Student: The target is Coatomer subunit epsilon-1-like, from Spermatophyta.

Target sequence: MAVAAAPDHLFHLRNNFYLGSFQAAINNSDLPNLSPDNAVERDCLVYRSYIALGSYQLVINEIDSAAATPLQAVKLLALYLSNPHDKESTIASLKEWLADPAIGSNAILRLIAGIVFMHEEDYIEALKHTNAGGTMEL

Starting minibinder: QLSLKQQIYRNLISLAGASGREAQARARASGLSQEEFAMIIAFNIPRDELERIRDRDRDRDRDRDQ

Structure prediction before any mutation:
Amino acid sequence: MAVAAAPDHLFHLRNNFYLGSFQAAINNSDLPNLSPDNAVERDCLVYRSYIALGSYQLVINEIDSAAATPLQAVKLLALYLSNPHDKESTIASLKEWLADPAIGSNAILRLIAGIVFMHEEDYIEALKHTNAGGTMEL
Amino acid sequence: QLSLKQQIYRNLISLAGASGREAQARARASGLSQEEFAMIIAFNIPRDELERIRDRDRDRDRDRDQ
């Protein structure tokens, strides 16, 4: 469903990110005067681009405990990738967040869960958490 | 009838919302398969690295155009 009234301020950032041009996405991320929702999306794409380039500690350090749920999910991905030695602790935290009815339906959190479980080759868990969590109320 | 991986890929794109579906259409027009697009989402593989992987895997998958 498209909302046709406003210009897409994130067009170039999204295009670069989704084509795997992560440095270009970062280079085109200085986008002032965004709505709160667009600012969160911009930050998610920028930090995921840093993750793609291996800059995990930057992401971990810059996303604090006050950040919005989508950004906290991106931080969990950085933690997962940065410390494969201790990834089970990060997976446990992710599962606790997914089980929380206040935040577990967040689309970016479920996206990150899908990504983590694809990395684990746990396709059943990846499918479980990428389906609409609220619609699977049993 | 989709495999588990194919269903997961579809779900990841859906969770990215309308912007992700629009990006997928543009990626397909630029020569990326659905699997390659999902690998960008799931594994953060830069485009030039995807092309190197595609070149190494050519014998396995002859349906890719150059």

All structures and binding outcomes here are computed predictions rather than measurements.

In the binder's first helix, L15 touches target A107, R110, L111 and T130. What does L15Y do?

Tutor: It is expected to reduce affinity. Tyrosine hydrogen-bonds to target R110 and reaches G133 and G134, but contacts elsewhere disappear, including binder L12 with target L111. The larger ring may unsettle the surrounding fit.

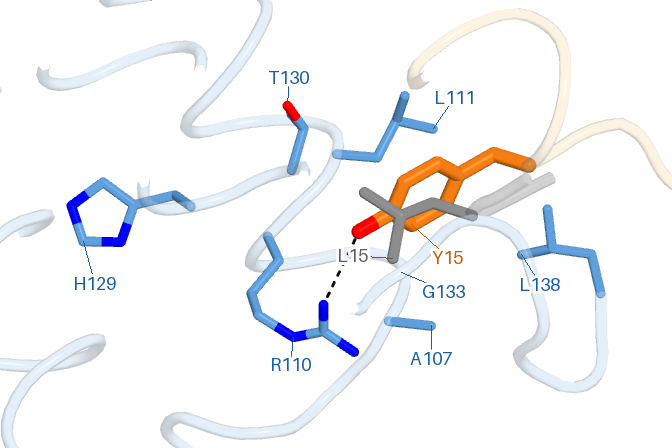
L15Y near target A107, R110, L111 and T130, with the old side chain gray, the new one orange and target residues blue. Only one of the repeated predictions is pictured each time, with dashes for its possible hydrogen bonds; a bond that most other predictions lack is treated as absent in the text.

Student: Next door, binder A16 only grazes target Y18. What about A16G?

Tutor: Predicted affinity is essentially unchanged. Glycine also grazes that ring, so the methyl group probably contributes little.

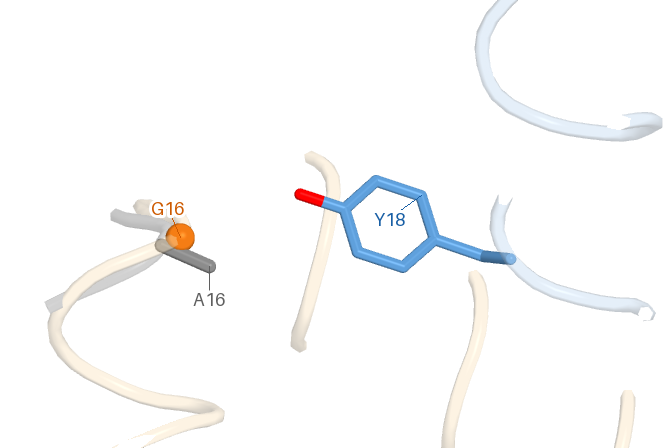
A16G beside target Y18.

Student: S19, in the binder's second helix, rests against target R14. How does S19H fare?

Tutor: This variant is predicted to bind about as tightly as the parent sequence. Histidine adds a hydrogen bond to target R14, which may merely replace bonds to water.

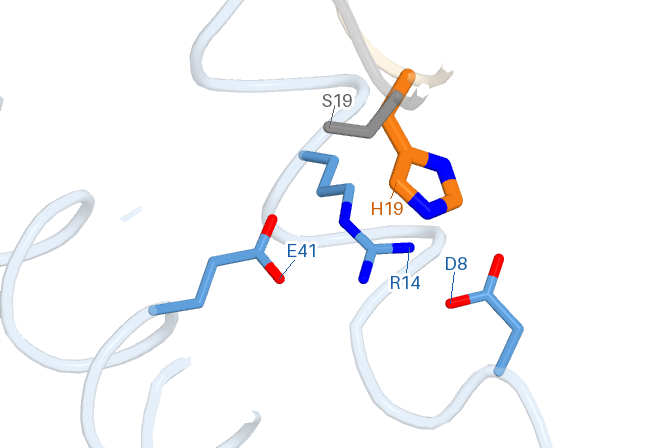
S19H with target D8, R14 and E41.

Student: Binder loop residue N44 contacts target A52. What happens with N44G?

Tutor: The change is expected to enhance affinity, and it joins the parent sequence. Glycine only brushes target F22 and A52, so contacts don't explain the gain. Perhaps its flexible backbone lets the loop turn more easily.

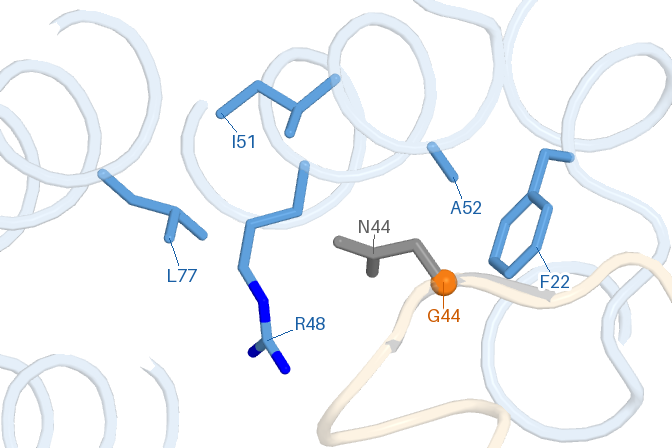
N44G near target F22, R48 and A52.

Student: In the same binder loop, I45 lightly touches target G20 and F22. And I45N?

Tutor: That variant is predicted to bind more weakly. Asparagine makes no lasting target contact, and the backbone hydrogen bond between binder R47 and target G20 is lost. Isoleucine may help hold the loop in position.

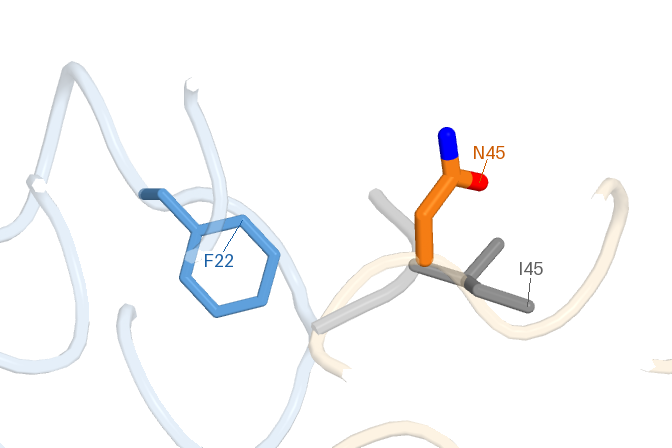
I45N beside target F22.

Student: I40, in the binder's third helix, nestles against target Y18, L19, G20 and F22. What follows from I40H?

Tutor: It is expected to reduce affinity sharply. Histidine keeps only a glancing contact with target F22, and binder R47 again loses its bond to target G20. A polar ring seems a poor match for this largely hydrophobic patch.

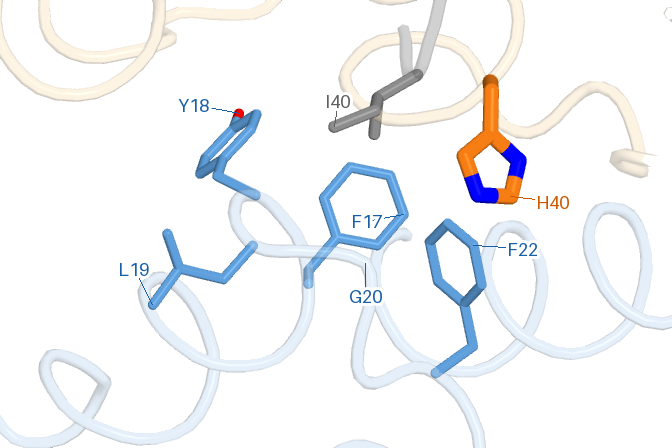
I40H with target Y18, L19, G20 and F22.

Student: Back in the first helix, binder I8 meets target M118, Y123, A126 and L127. How does I8M compare?

Tutor: Weaker binding is predicted. Methionine reaches target G114 and T130 but leaves Y123. Its longer, flexible chain may sit less neatly here than a branched one.

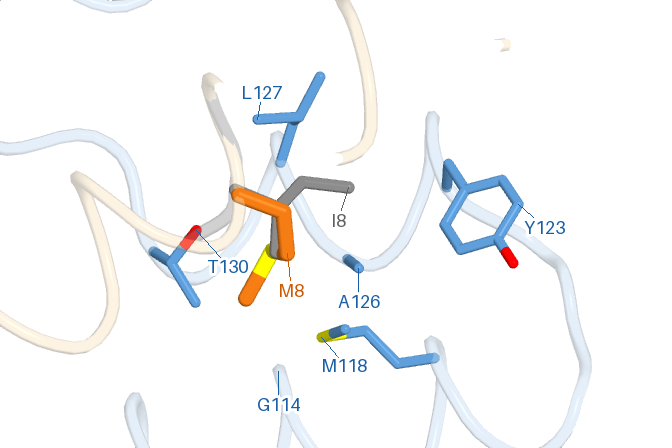
I8M among target M118, Y123, A126 and L127.

Student: And I8V, replacing the same isoleucine against the same patch?

Tutor: This variant is predicted to bind more tightly and becomes the parent sequence, with N44G retained. Valine still touches target M118, A126 and L127. Its compact shape may let the helix settle more comfortably.

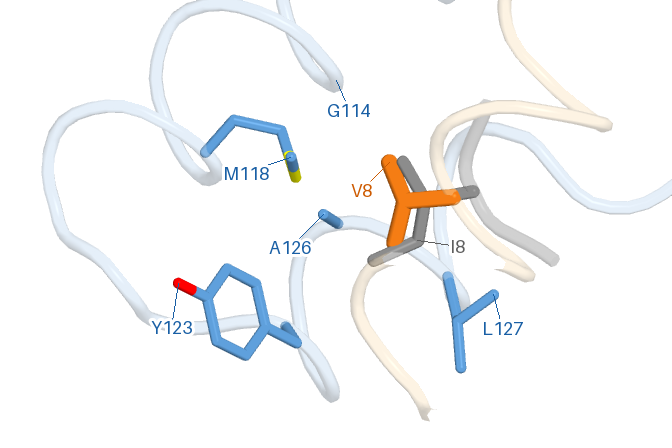
I8V among target M118, Y123, A126 and L127.

Student: L32, in a binder loop, has only a faint contact with target L19 in this parent sequence. What does L32R do?

Tutor: Much weaker binding is predicted. Arginine also skims target L19, but the binder shifts, and its F37 and I40 lose contact with target Y18. Leucine may support the binder's own hydrophobic packing, which a charge would disturb.

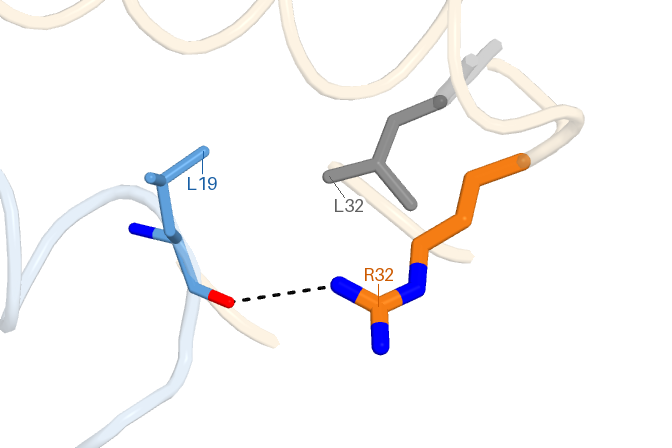
L32R beside target L19.

Student: Binder A16 now rests against target Y18. What about A16L?

Tutor: It is expected to enhance affinity, and it is carried forward with N44G and I8V. Leucine spans target Y18 and L111, while binder L32 settles against target L19. The larger side chain probably fills hydrophobic space that alanine and glycine leave open.

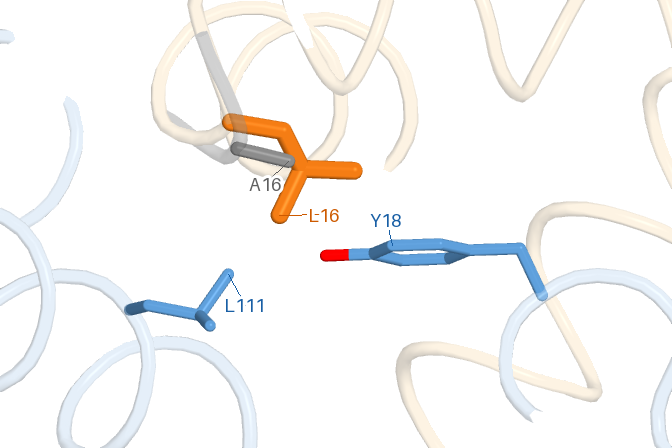
A16L with target Y18 and L111.

Student: S30, in the binder's second helix, just reaches target L19. How does S30D turn out?

Tutor: Expected affinity stays about level, so serine remains. Aspartate makes fuller contact with that leucine, but a charged group probably gains little against a hydrocarbon side chain.

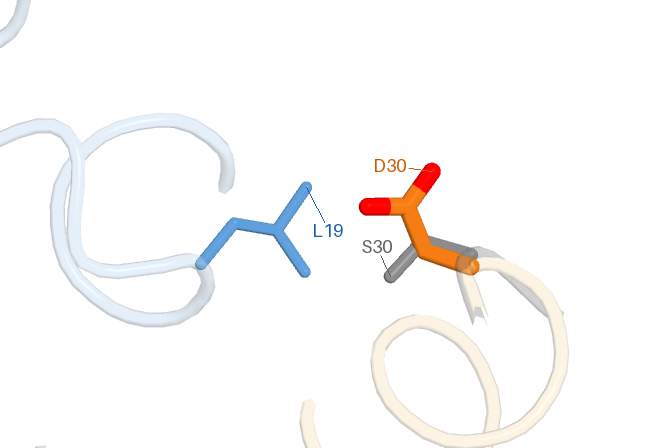
S30D beside target L19.

Student: F37, in the binder's third helix, leans on target Y18. What comes of F37V?

Tutor: The variant is predicted to bind about equally well and is not kept. Valine has no consistent target contact, while binder A23 gains one with target R14. The phenyl ring's contact appears dispensable.

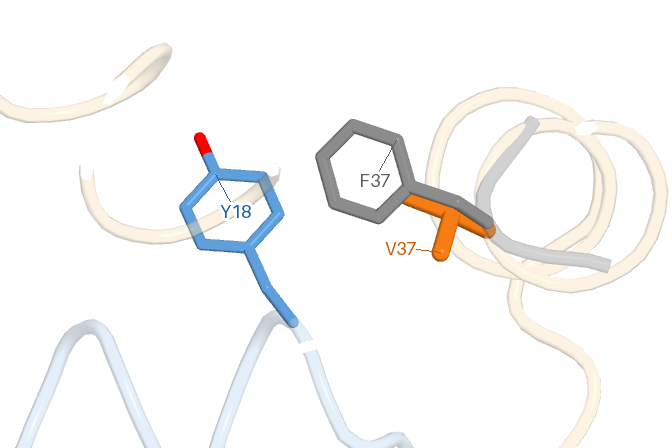
F37V near target Y18.

Student: Binder L16 bridges target Y18 and L111. What is the effect of L16Y?

Tutor: This change is expected to reduce affinity. Tyrosine keeps both partners and hydrogen-bonds to target R48, but binder L32 and I41 lose target L19 and Y18, respectively. The rigid ring may push neighbouring contacts apart where leucine fits.

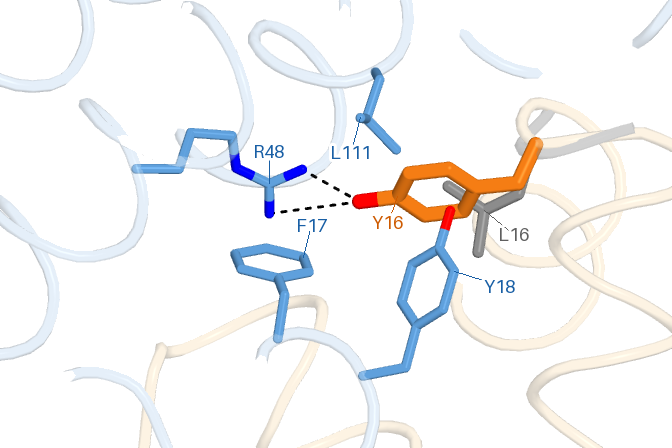
L16Y with target Y18, R48 and L111.

Student: Returning to binder F37, against target Y18, what about F37Y?

Tutor: It is predicted to bind more weakly. Tyrosine still touches target Y18, so the contacts offer no explanation. Since valine is tolerated, the added hydroxyl may be awkward to accommodate.

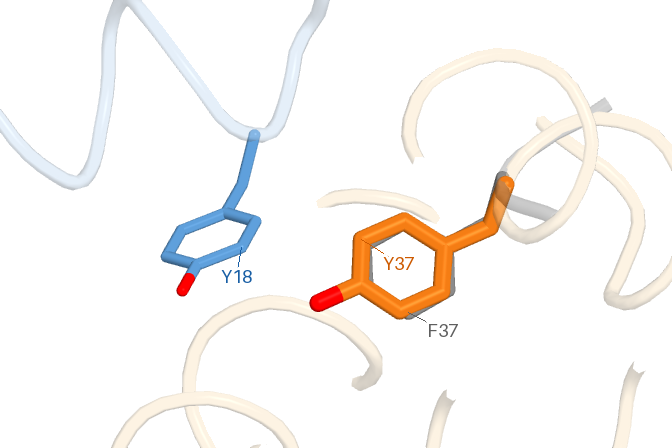
F37Y near target Y18.

Student: L12, in the binder's first helix, lies against target L111 and G114. How does L12W fare?

Tutor: A large drop in affinity is expected. Tryptophan adds contacts with target I115 and M118 and a hydrogen bond to the backbone of L111, while binder V8 loses target Y123. The shallow hollow over the target's glycine probably cannot take so much bulk without displacing the helix.

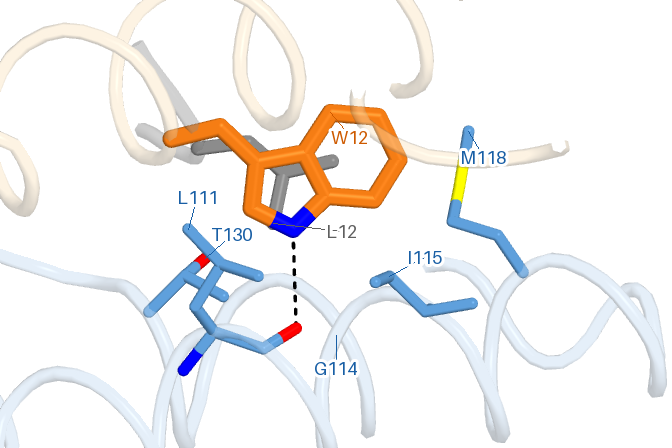
L12W with target L111, G114, I115 and M118.

Student: Binder V8 currently touches target M118, Y123, A126 and L127. And V8M?

Tutor: Compared with the parent sequence, it is predicted to bind more weakly. Methionine loses target Y123 while keeping the others. It trails both isoleucine and valine, suggesting a preference for short, branched side chains here.

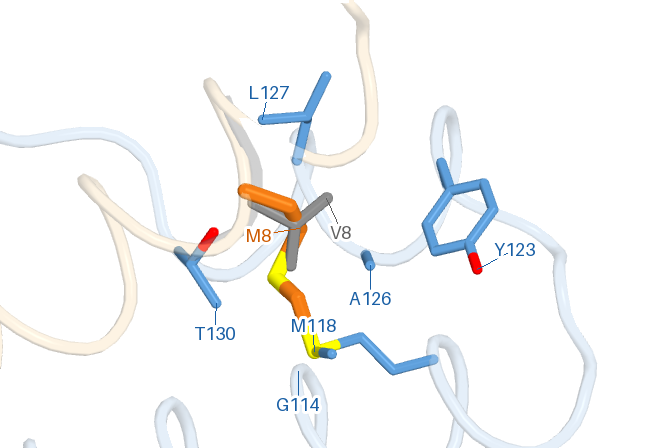
V8M among target M118, Y123, A126 and L127.

Student: What if the binder's ring against target Y18 gives way to methionine, in F37M?

Tutor: Little difference in affinity is expected, and phenylalanine stays. Methionine maintains that contact, while binder L4 gains target L127 and binder L16 loses target L111. Again, an aromatic ring seems unnecessary.

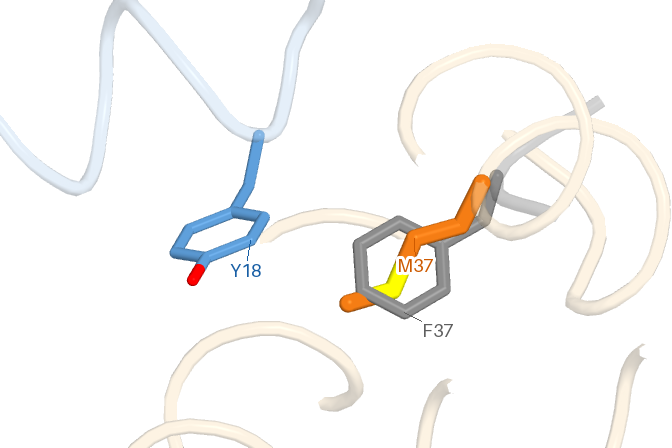
F37M near target Y18.

Student: R10, in the binder's first helix, has no stable contact with the target. What does R10K do?

Tutor: Predicted binding is much the same, so the change is not adopted. Lysine also stays clear of the target, and exchanging positive side chains there probably matters little.

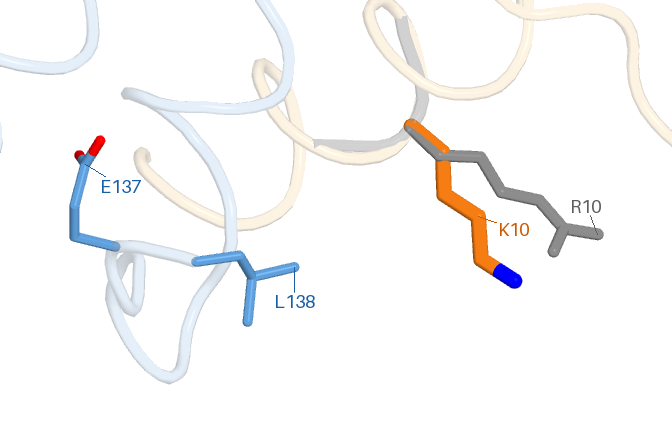
R10K with target E137 and L138.

Student: Which variant ranks best overall?

Tutor: The one combining I8V, A16L and N44G. It is predicted to bind far more tightly than the starting design, with a confidently modelled interface.

Its sequence: QLSLKQQVYRNLISLLGASGREAQARARASGLSQEEFAMIIAFGIPRDELERIRDRDRDRDRDRDQ

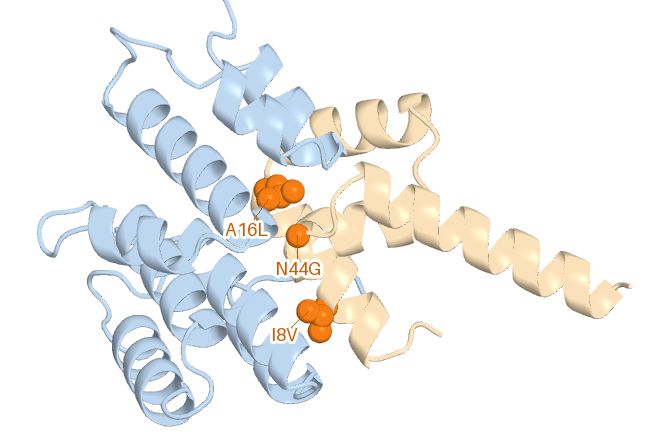
The whole final complex, with the target pale blue, the binder pale orange and side chains that differ from the start as orange spheres.

Student: What does this target want from a binder?

Tutor: The predictions favor hydrophobic side chains sized to fit. Along the binder's first helix, that means compact valine at 8 against target M118, Y123, A126 and L127, and leucines at 12, 15 and 16 around target L111, with the last also reaching Y18. Binder N11 adds a hydrogen bond to target T130.

On the patch formed by target Y18, L19, G20 and F22, they favor binder I40, apparently supported by L32 and I45, with glycine at 44 and the backbone bond from binder R47 to target G20 intact. Binder positions 10, 19 and 30 tolerate the changes tried, and 37 accepts valine or methionine but fares worse with tyrosine.

The predictions disfavor large aromatics at binder positions 12, 15 and 16, methionine at 8, and polar or charged replacements at 32, 40 and 45. An extra hydrogen bond is not expected to enhance affinity when the side chain supplying it disturbs the surrounding fit.